Changes to a minibinder against adenylylsulfate kinase

The target is adenylylsulfate kinase from Natrialbaceae: MIVVICGPPGAGKTSIATRLHQALALEYPAHTITLTHSDDYSRRTYERLYEEVRDTASDEIAIVDGTFYRRRWQTRFQSLPDVRFVHVTASLETCLARNRARDEADRIDEQGVHVVYREFSEPAADVRIETDDCAVSEAVERVAATIRSWQ

The starting binder has 93 residues: SKEKEEEKRKKLEKAKKEILEEAIKIAEKGVLSEEVVKKAYKNFEEELEKLDIEAAKKMVRNLERVLKNVNDEIIKKLFEEALKAAKEYLKAN

This is the structural model for those sequences.
Amino acid sequence: MIVVICGPPGAGKTSIATRLHQALALEYPAHTITLTHSDDYSRRTYERLYEEVRDTASDEIAIVDGTFYRRRWQTRFQSLPDVRFVHVTASLETCLARNRARDEADRIDEQGVHVVYREFSEPAADVRIETDDCAVSEAVERVAATIRSWQ
Amino acid sequence: SKEKEEEKRKKLEKAKKEILEEAIKIAEKGVLSEEVVKKAYKNFEEELEKLDIEAAKKMVRNLERVLKNVNDEIIKKLFEEALKAAKEYLKAN
């Protein structure tokens, strides 16, 4: 199974993906659970993410964390077998505020937050989470419950 | 022998108890929801009961990968107890 955590910068994707990785590792101790962040790559990011997960086996759960704001990235991953999209979003105000609160090394330029937010192609997502409205633990519970229903 | 099998069973029950204690702390602090923690403990208990060498190796690899990304001390303790149980299984077999 491939679980794509997508959404604009500052929406809470990485927090949810990291805690989901921990929760799934506890819930499926016989599965190989992996987490890959788009921020781990400096170039050809979505090509490298695709190569990382395209051969995910039935006893594996691969979590991928990236914006996926371009339709072509969404469509490419959706052509893979057993791919699920989790759309994590918040208001632009929240995304900007959370980005400003990051350590300087992790903070992106605010113009970049605006561009990605404005140009975000609405994904065909299996789960949508508004992080203005729920805590990370609640978001993780919803995603984990949905993953159980797909088993 | 009977004595070795009883020792393995005692170690398994100790590991399950320690994992349960850490799981309760996680739920009380709200780090993960009570539902996630209860389901996780149940599944972990079942996997510990049916461990073989290949399953234990997979569990060790997965838990070590997860521990690299854990910065919450309470969750870390749970994974450390689980990893200890899987490693003790491999050592005994």

The site centres on the target helix carrying R19, Q22, L26 and E27. On one side lie the P29 loop and the strand from T32 to L35, and on the other a helix bearing S137, E141 and R148. The binder covers this surface with helices 2, 3 and 4 and nearby loops. All structures and outcomes here come from comparing computed models, not from measurement.

1. V31I/K39F is predicted to bind much more tightly than the starting design and becomes the current lead. In the loop before binder helix 2, I31 rests against target R19 as the valine did. On helix 2, F39 takes over the lysine's contacts with target E27 and R148, and an uncharged side chain may be more comfortable beside that arginine. Hydrogen bonds also appear from the binder's G30 backbone to target S137 and from binder R65 to the target's I33 backbone, while some packing on the central helix is lost. Either change could be responsible.

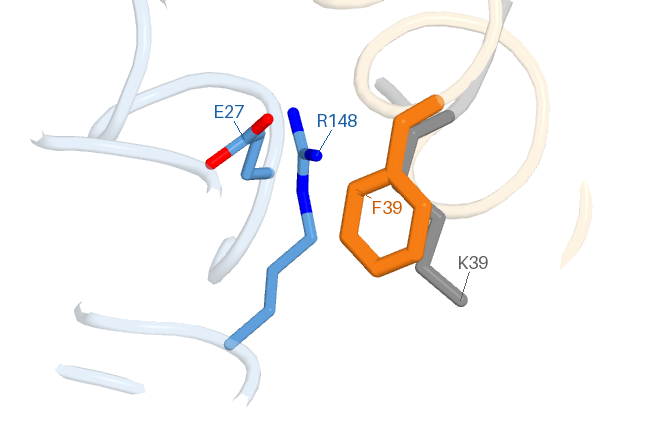
K39F beside target E27 and R148, with the old side chain gray, the new one orange and target residues blue. In every panel, a dashed line is a polar contact in that particular model; only those that persist from model to model count as bonds in the text.

2. E35W/R65W scores far below the current lead. E35, on binder helix 2, sat close to the like-charged target E141, while R65, on helix 3, met the target strand at I33 and T34. The mutant cannot be placed reliably, so excess bulk is only a guess at the cause.

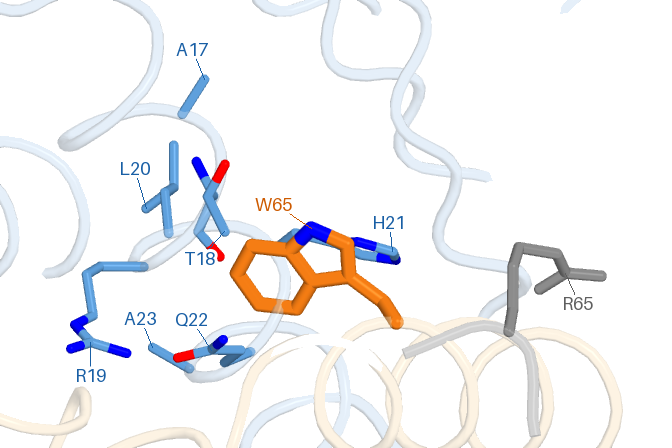
R65W laid onto the earlier design's pose, with target residues A17 through A23.

3. With A40L/M59Q, predicted affinity falls sharply. Binder A40 on helix 2 lay against target L26 and E27, and M59 on helix 3 against target P29. No dependable binding geometry remains. Leucine may fit poorly, or glutamine may be too polar a partner for the proline ring.

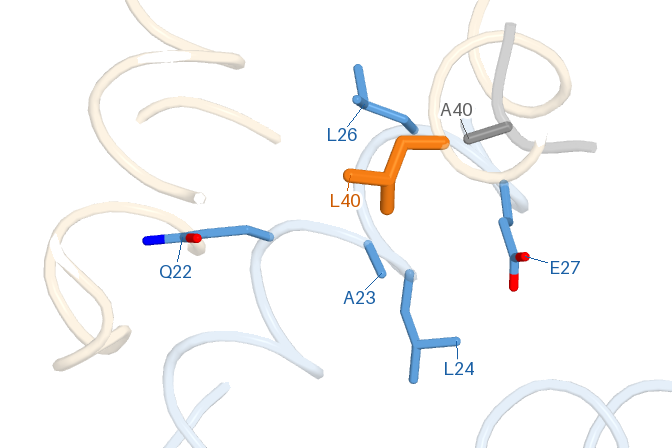
A40L overlaid on the earlier pose, with target Q22, A23, L24, L26 and E27.

4. K58Y/R65K, both on binder helix 3, is predicted to bind far more weakly. K58 made a salt bridge with target D59 and a hydrogen bond to the target's A30 backbone, whereas tyrosine only hydrogen-bonds to D59. K65 gives up the arginine's hold on target I33 and T34 and just grazes T32. The salt bridge from binder D72 to target R19 also disappears, and new packing elsewhere apparently fails to make up for these losses.

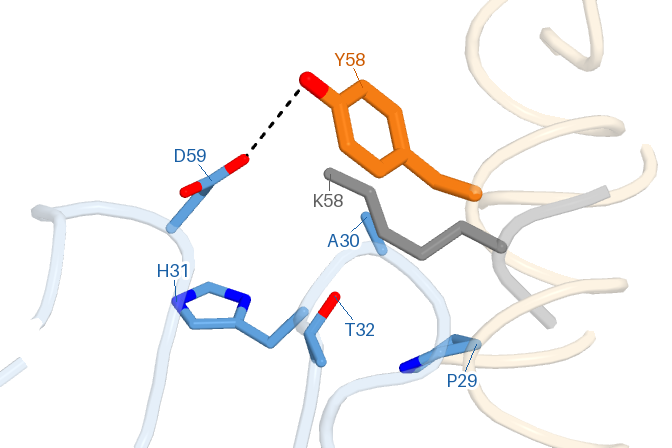
K58Y with target P29, A30, H31, T32 and D59.

5. Predicted affinity drops steeply for G30D/M59I. The binder's G30 backbone was bonded to target S137, and M59 touched target P29, but the mutant has no well-defined position. Glycine allows loop conformations that aspartate may resist, and branched isoleucine may not reproduce methionine's reach.

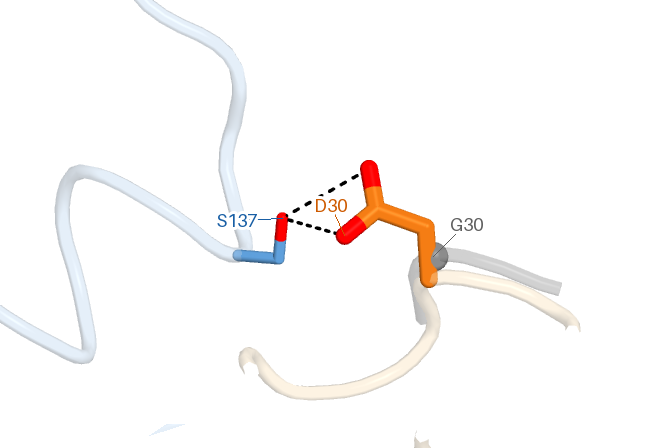
G30D with target S137.

6. E35D/A40P scores far below the current lead. Both changes are in binder helix 2, where E35 faced target E141 and A40 met target L26 and E27. The new contacts are too uncertain to read. Aspartate keeps the negative charge, and proline within a helix probably distorts it.

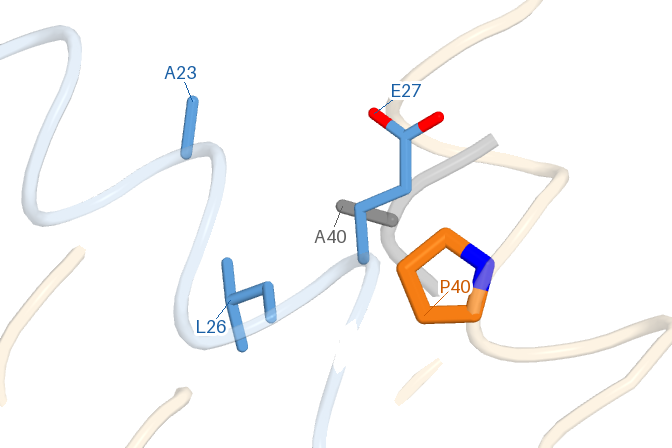
A40P with target A23, L26 and E27.

7. For V70L/D72Y, the prediction is much weaker binding. In the loop after binder helix 3, V70 only brushed target Q22, while D72 paired with target R19. Tyrosine cannot form that salt bridge, which may contribute, but without a trustworthy placement the leucine cannot be excluded.

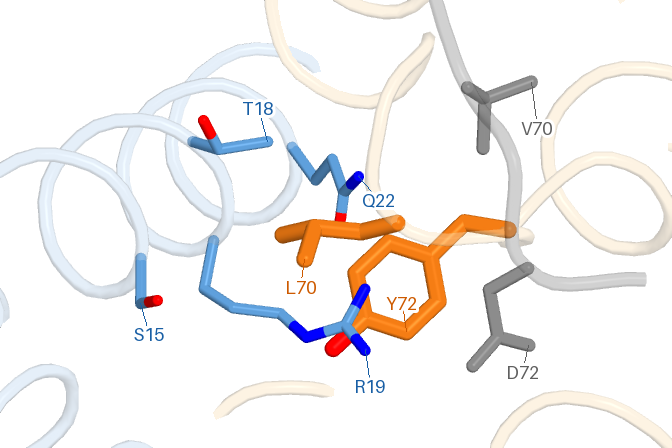
V70L/D72Y set onto the earlier pose, with target S15, T18, R19 and Q22.

8. F39E/E47I is predicted to bind more weakly. On binder helix 2, I47 keeps the glutamate's contact with target P29. E39 still lies against target E27 and R148, but now brings a negative charge close to E27, so repulsion is a plausible cause. The binder gains some packing on the central helix, yet loses hydrogen bonds from S33 to target E141 and from N62 and R65 to the target's I33 backbone.

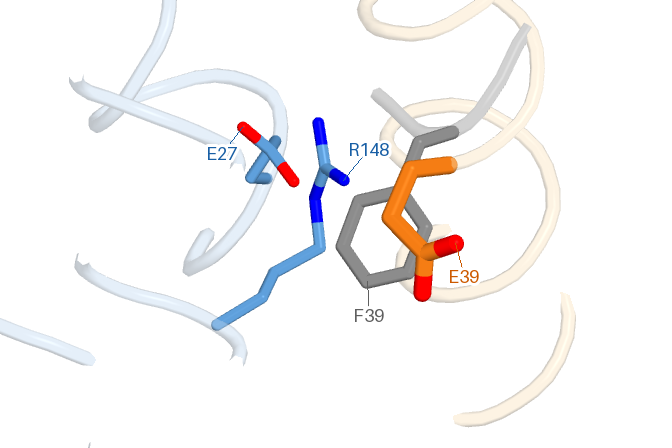
F39E with target E27 and R148.

9. S33T/I75Y brings a large fall in predicted affinity. Binder S33, just before helix 2, hydrogen-bonded to target E141, and I75 on helix 4 leaned on target Q22. Threonine keeps a hydroxyl but adds a branch, and tyrosine adds a large ring. Either might crowd the interface, though the model is too unsure of the complex to show it.

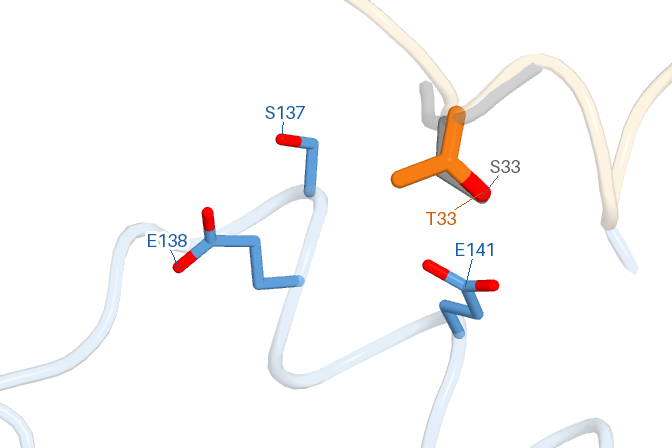
S33T with target S137, E138 and E141.

10. N62E/L63F lands far below the current lead. On binder helix 3, N62 hydrogen-bonded to the target backbone at H31 and I33, while L63 hardly reached target L26. The mutant finds no convincing docking. Glutamate lacks the amide's hydrogen-bond donor, and phenylalanine could disturb the binder's own packing, so both are suspects.

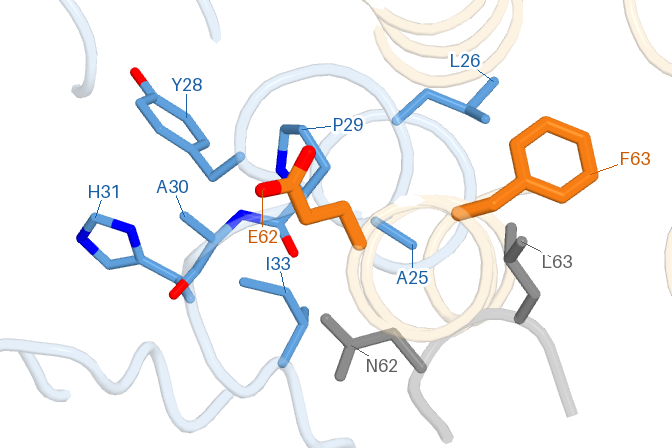
N62E/L63F superposed on the earlier pose, with target A25, L26, Y28, P29, A30, H31 and I33.

11. With N69K/I75M, predicted affinity rises, and this mutant becomes the current lead. N69, at the end of binder helix 3, had no consistent partner, but the longer lysine hydrogen-bonds to the backbone of target L35. M75 lies against target Q22 as isoleucine did. The added reach along the strand is an attractive explanation, although a better fit by flexible methionine could also contribute.

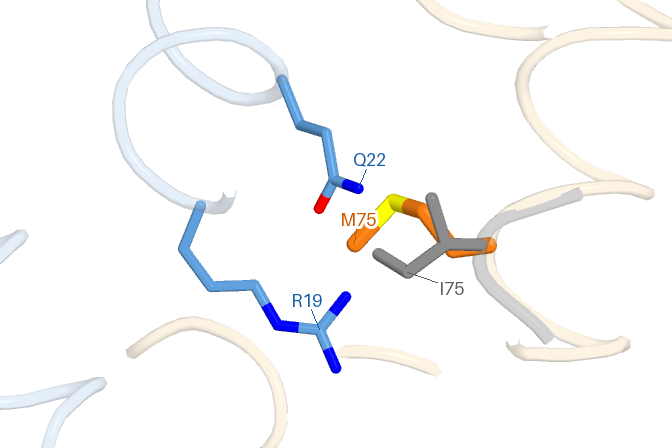
I75M with target R19 and Q22.

12. D72G/F79N is expected to bind much more weakly. Binder D72 formed the salt bridge to target R19, and F79 on helix 4 covered target Q22 and L26. The mutant's position is unresolved. It has shed both a charge and a broad nonpolar surface, and asparagine is probably a poor cover for an exposed leucine.

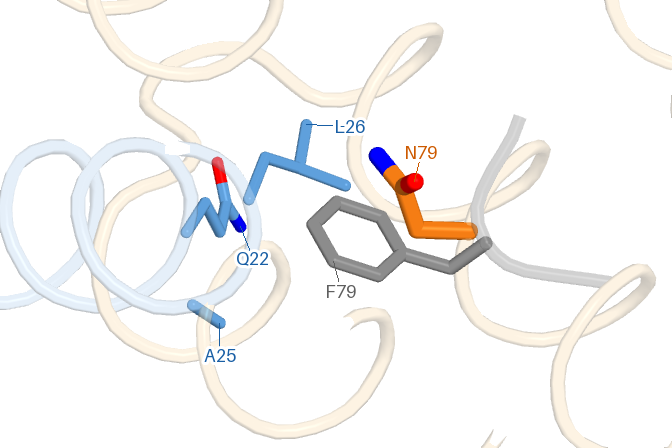
F79N laid onto the earlier pose, with target Q22, A25 and L26.

13. F39I/R65M scores above the current lead and replaces it. Binder I39 retains the contacts with target E27 and R148, M65 retains the one with target T34, and binder L32 regains its contact with target A23. It seems that position 39 needs no aromatic ring and position 65 no positive charge. The contacts shift too little to say which change produces the gain.

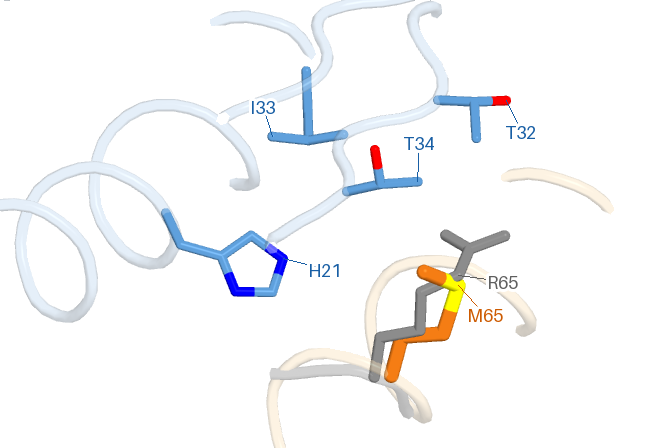
R65M with target H21, T32, I33 and T34.

14. Predicted affinity falls a long way with I31T/F79N. Binder I31 lay along target R19, and F79 against target Q22 and L26. Both become smaller and polar, and no reliable complex emerges. F79N has now accompanied two large losses, which suggests that the ring matters, although the change is never tested alone.

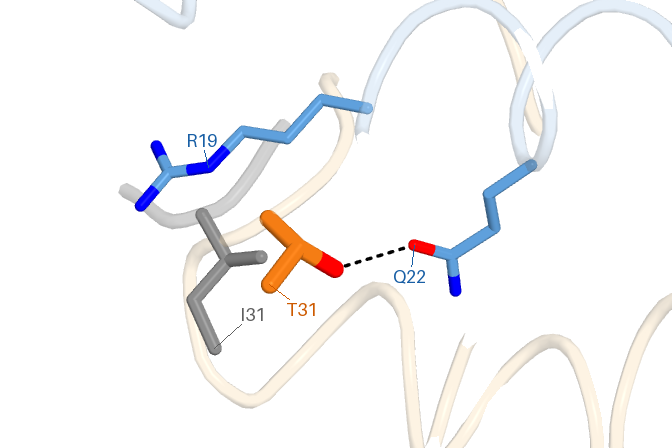
I31T with target R19 and Q22.

15. A40I/F44L scores about level with the current lead and is not carried forward. On binder helix 2, I40 adds target A23 to its contacts with L26 and E27, and L44 meets target L26 and P29 as phenylalanine did. Packing grows elsewhere, but binder K58 loses its bonds to target A30 and D59, and binder D72 its bridge to target R19. These gains and losses may cancel. Position 40 can evidently hold more than alanine, at least beside a smaller residue 44, so size alone may not explain mutant 3.

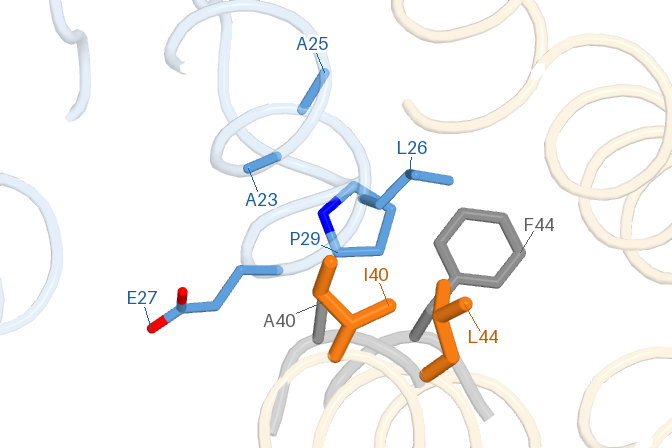
A40I/F44L with target A23, A25, L26, E27 and P29.

The best design is mutant 13, which carries V31I/K39I/R65M/N69K/I75M relative to the start. Its interface is modelled with confidence, and it is predicted to bind far more tightly than the starting binder.

Its sequence is: SKEKEEEKRKKLEKAKKEILEEAIKIAEKGILSEEVVKIAYKNFEEELEKLDIEAAKKMVRNLEMVLKKVNDEIMKKLFEEALKAAKEYLKAN

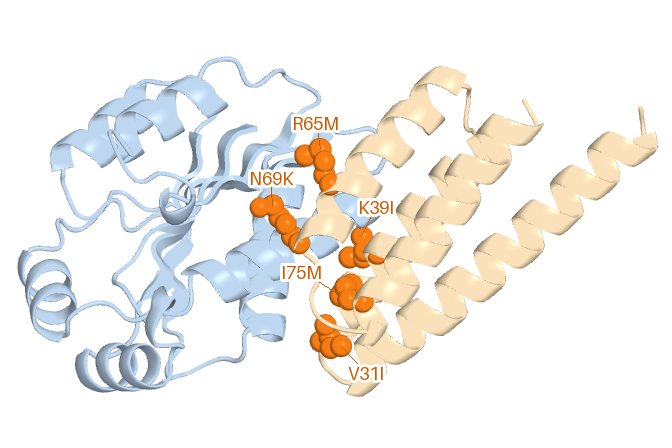
The final complex, with the target pale blue, the binder pale orange and side chains that differ from the start as orange spheres.

The predictions favor a largely nonpolar cover over the target's central helix. Binder A40, F44, L78 and F79 surround target L26, binder V66, V70, M75 and F79 meet target Q22, and binder I31 lies along target R19. Against target E27 and R148, the better designs have isoleucine or phenylalanine at binder position 39 rather than a charged residue. Along the target strand, they favor an amide at binder position 62 and a long side chain such as lysine at 69, with methionine serving well at 65.

Polar contacts line the rim, joining binder S33, K58 and D72 to target E141, D59 and R19 respectively. These look worth keeping, though mutant 15 suggests that extra packing can offset loss of the salt bridges. The predictions argue against an acid at binder position 39 or 62, proline in helix 2, a small polar residue at 79, and new aromatic residues at 35, 58, 65, 72 or 75. Every mutant pairs two changes, so each single-position preference remains an inference.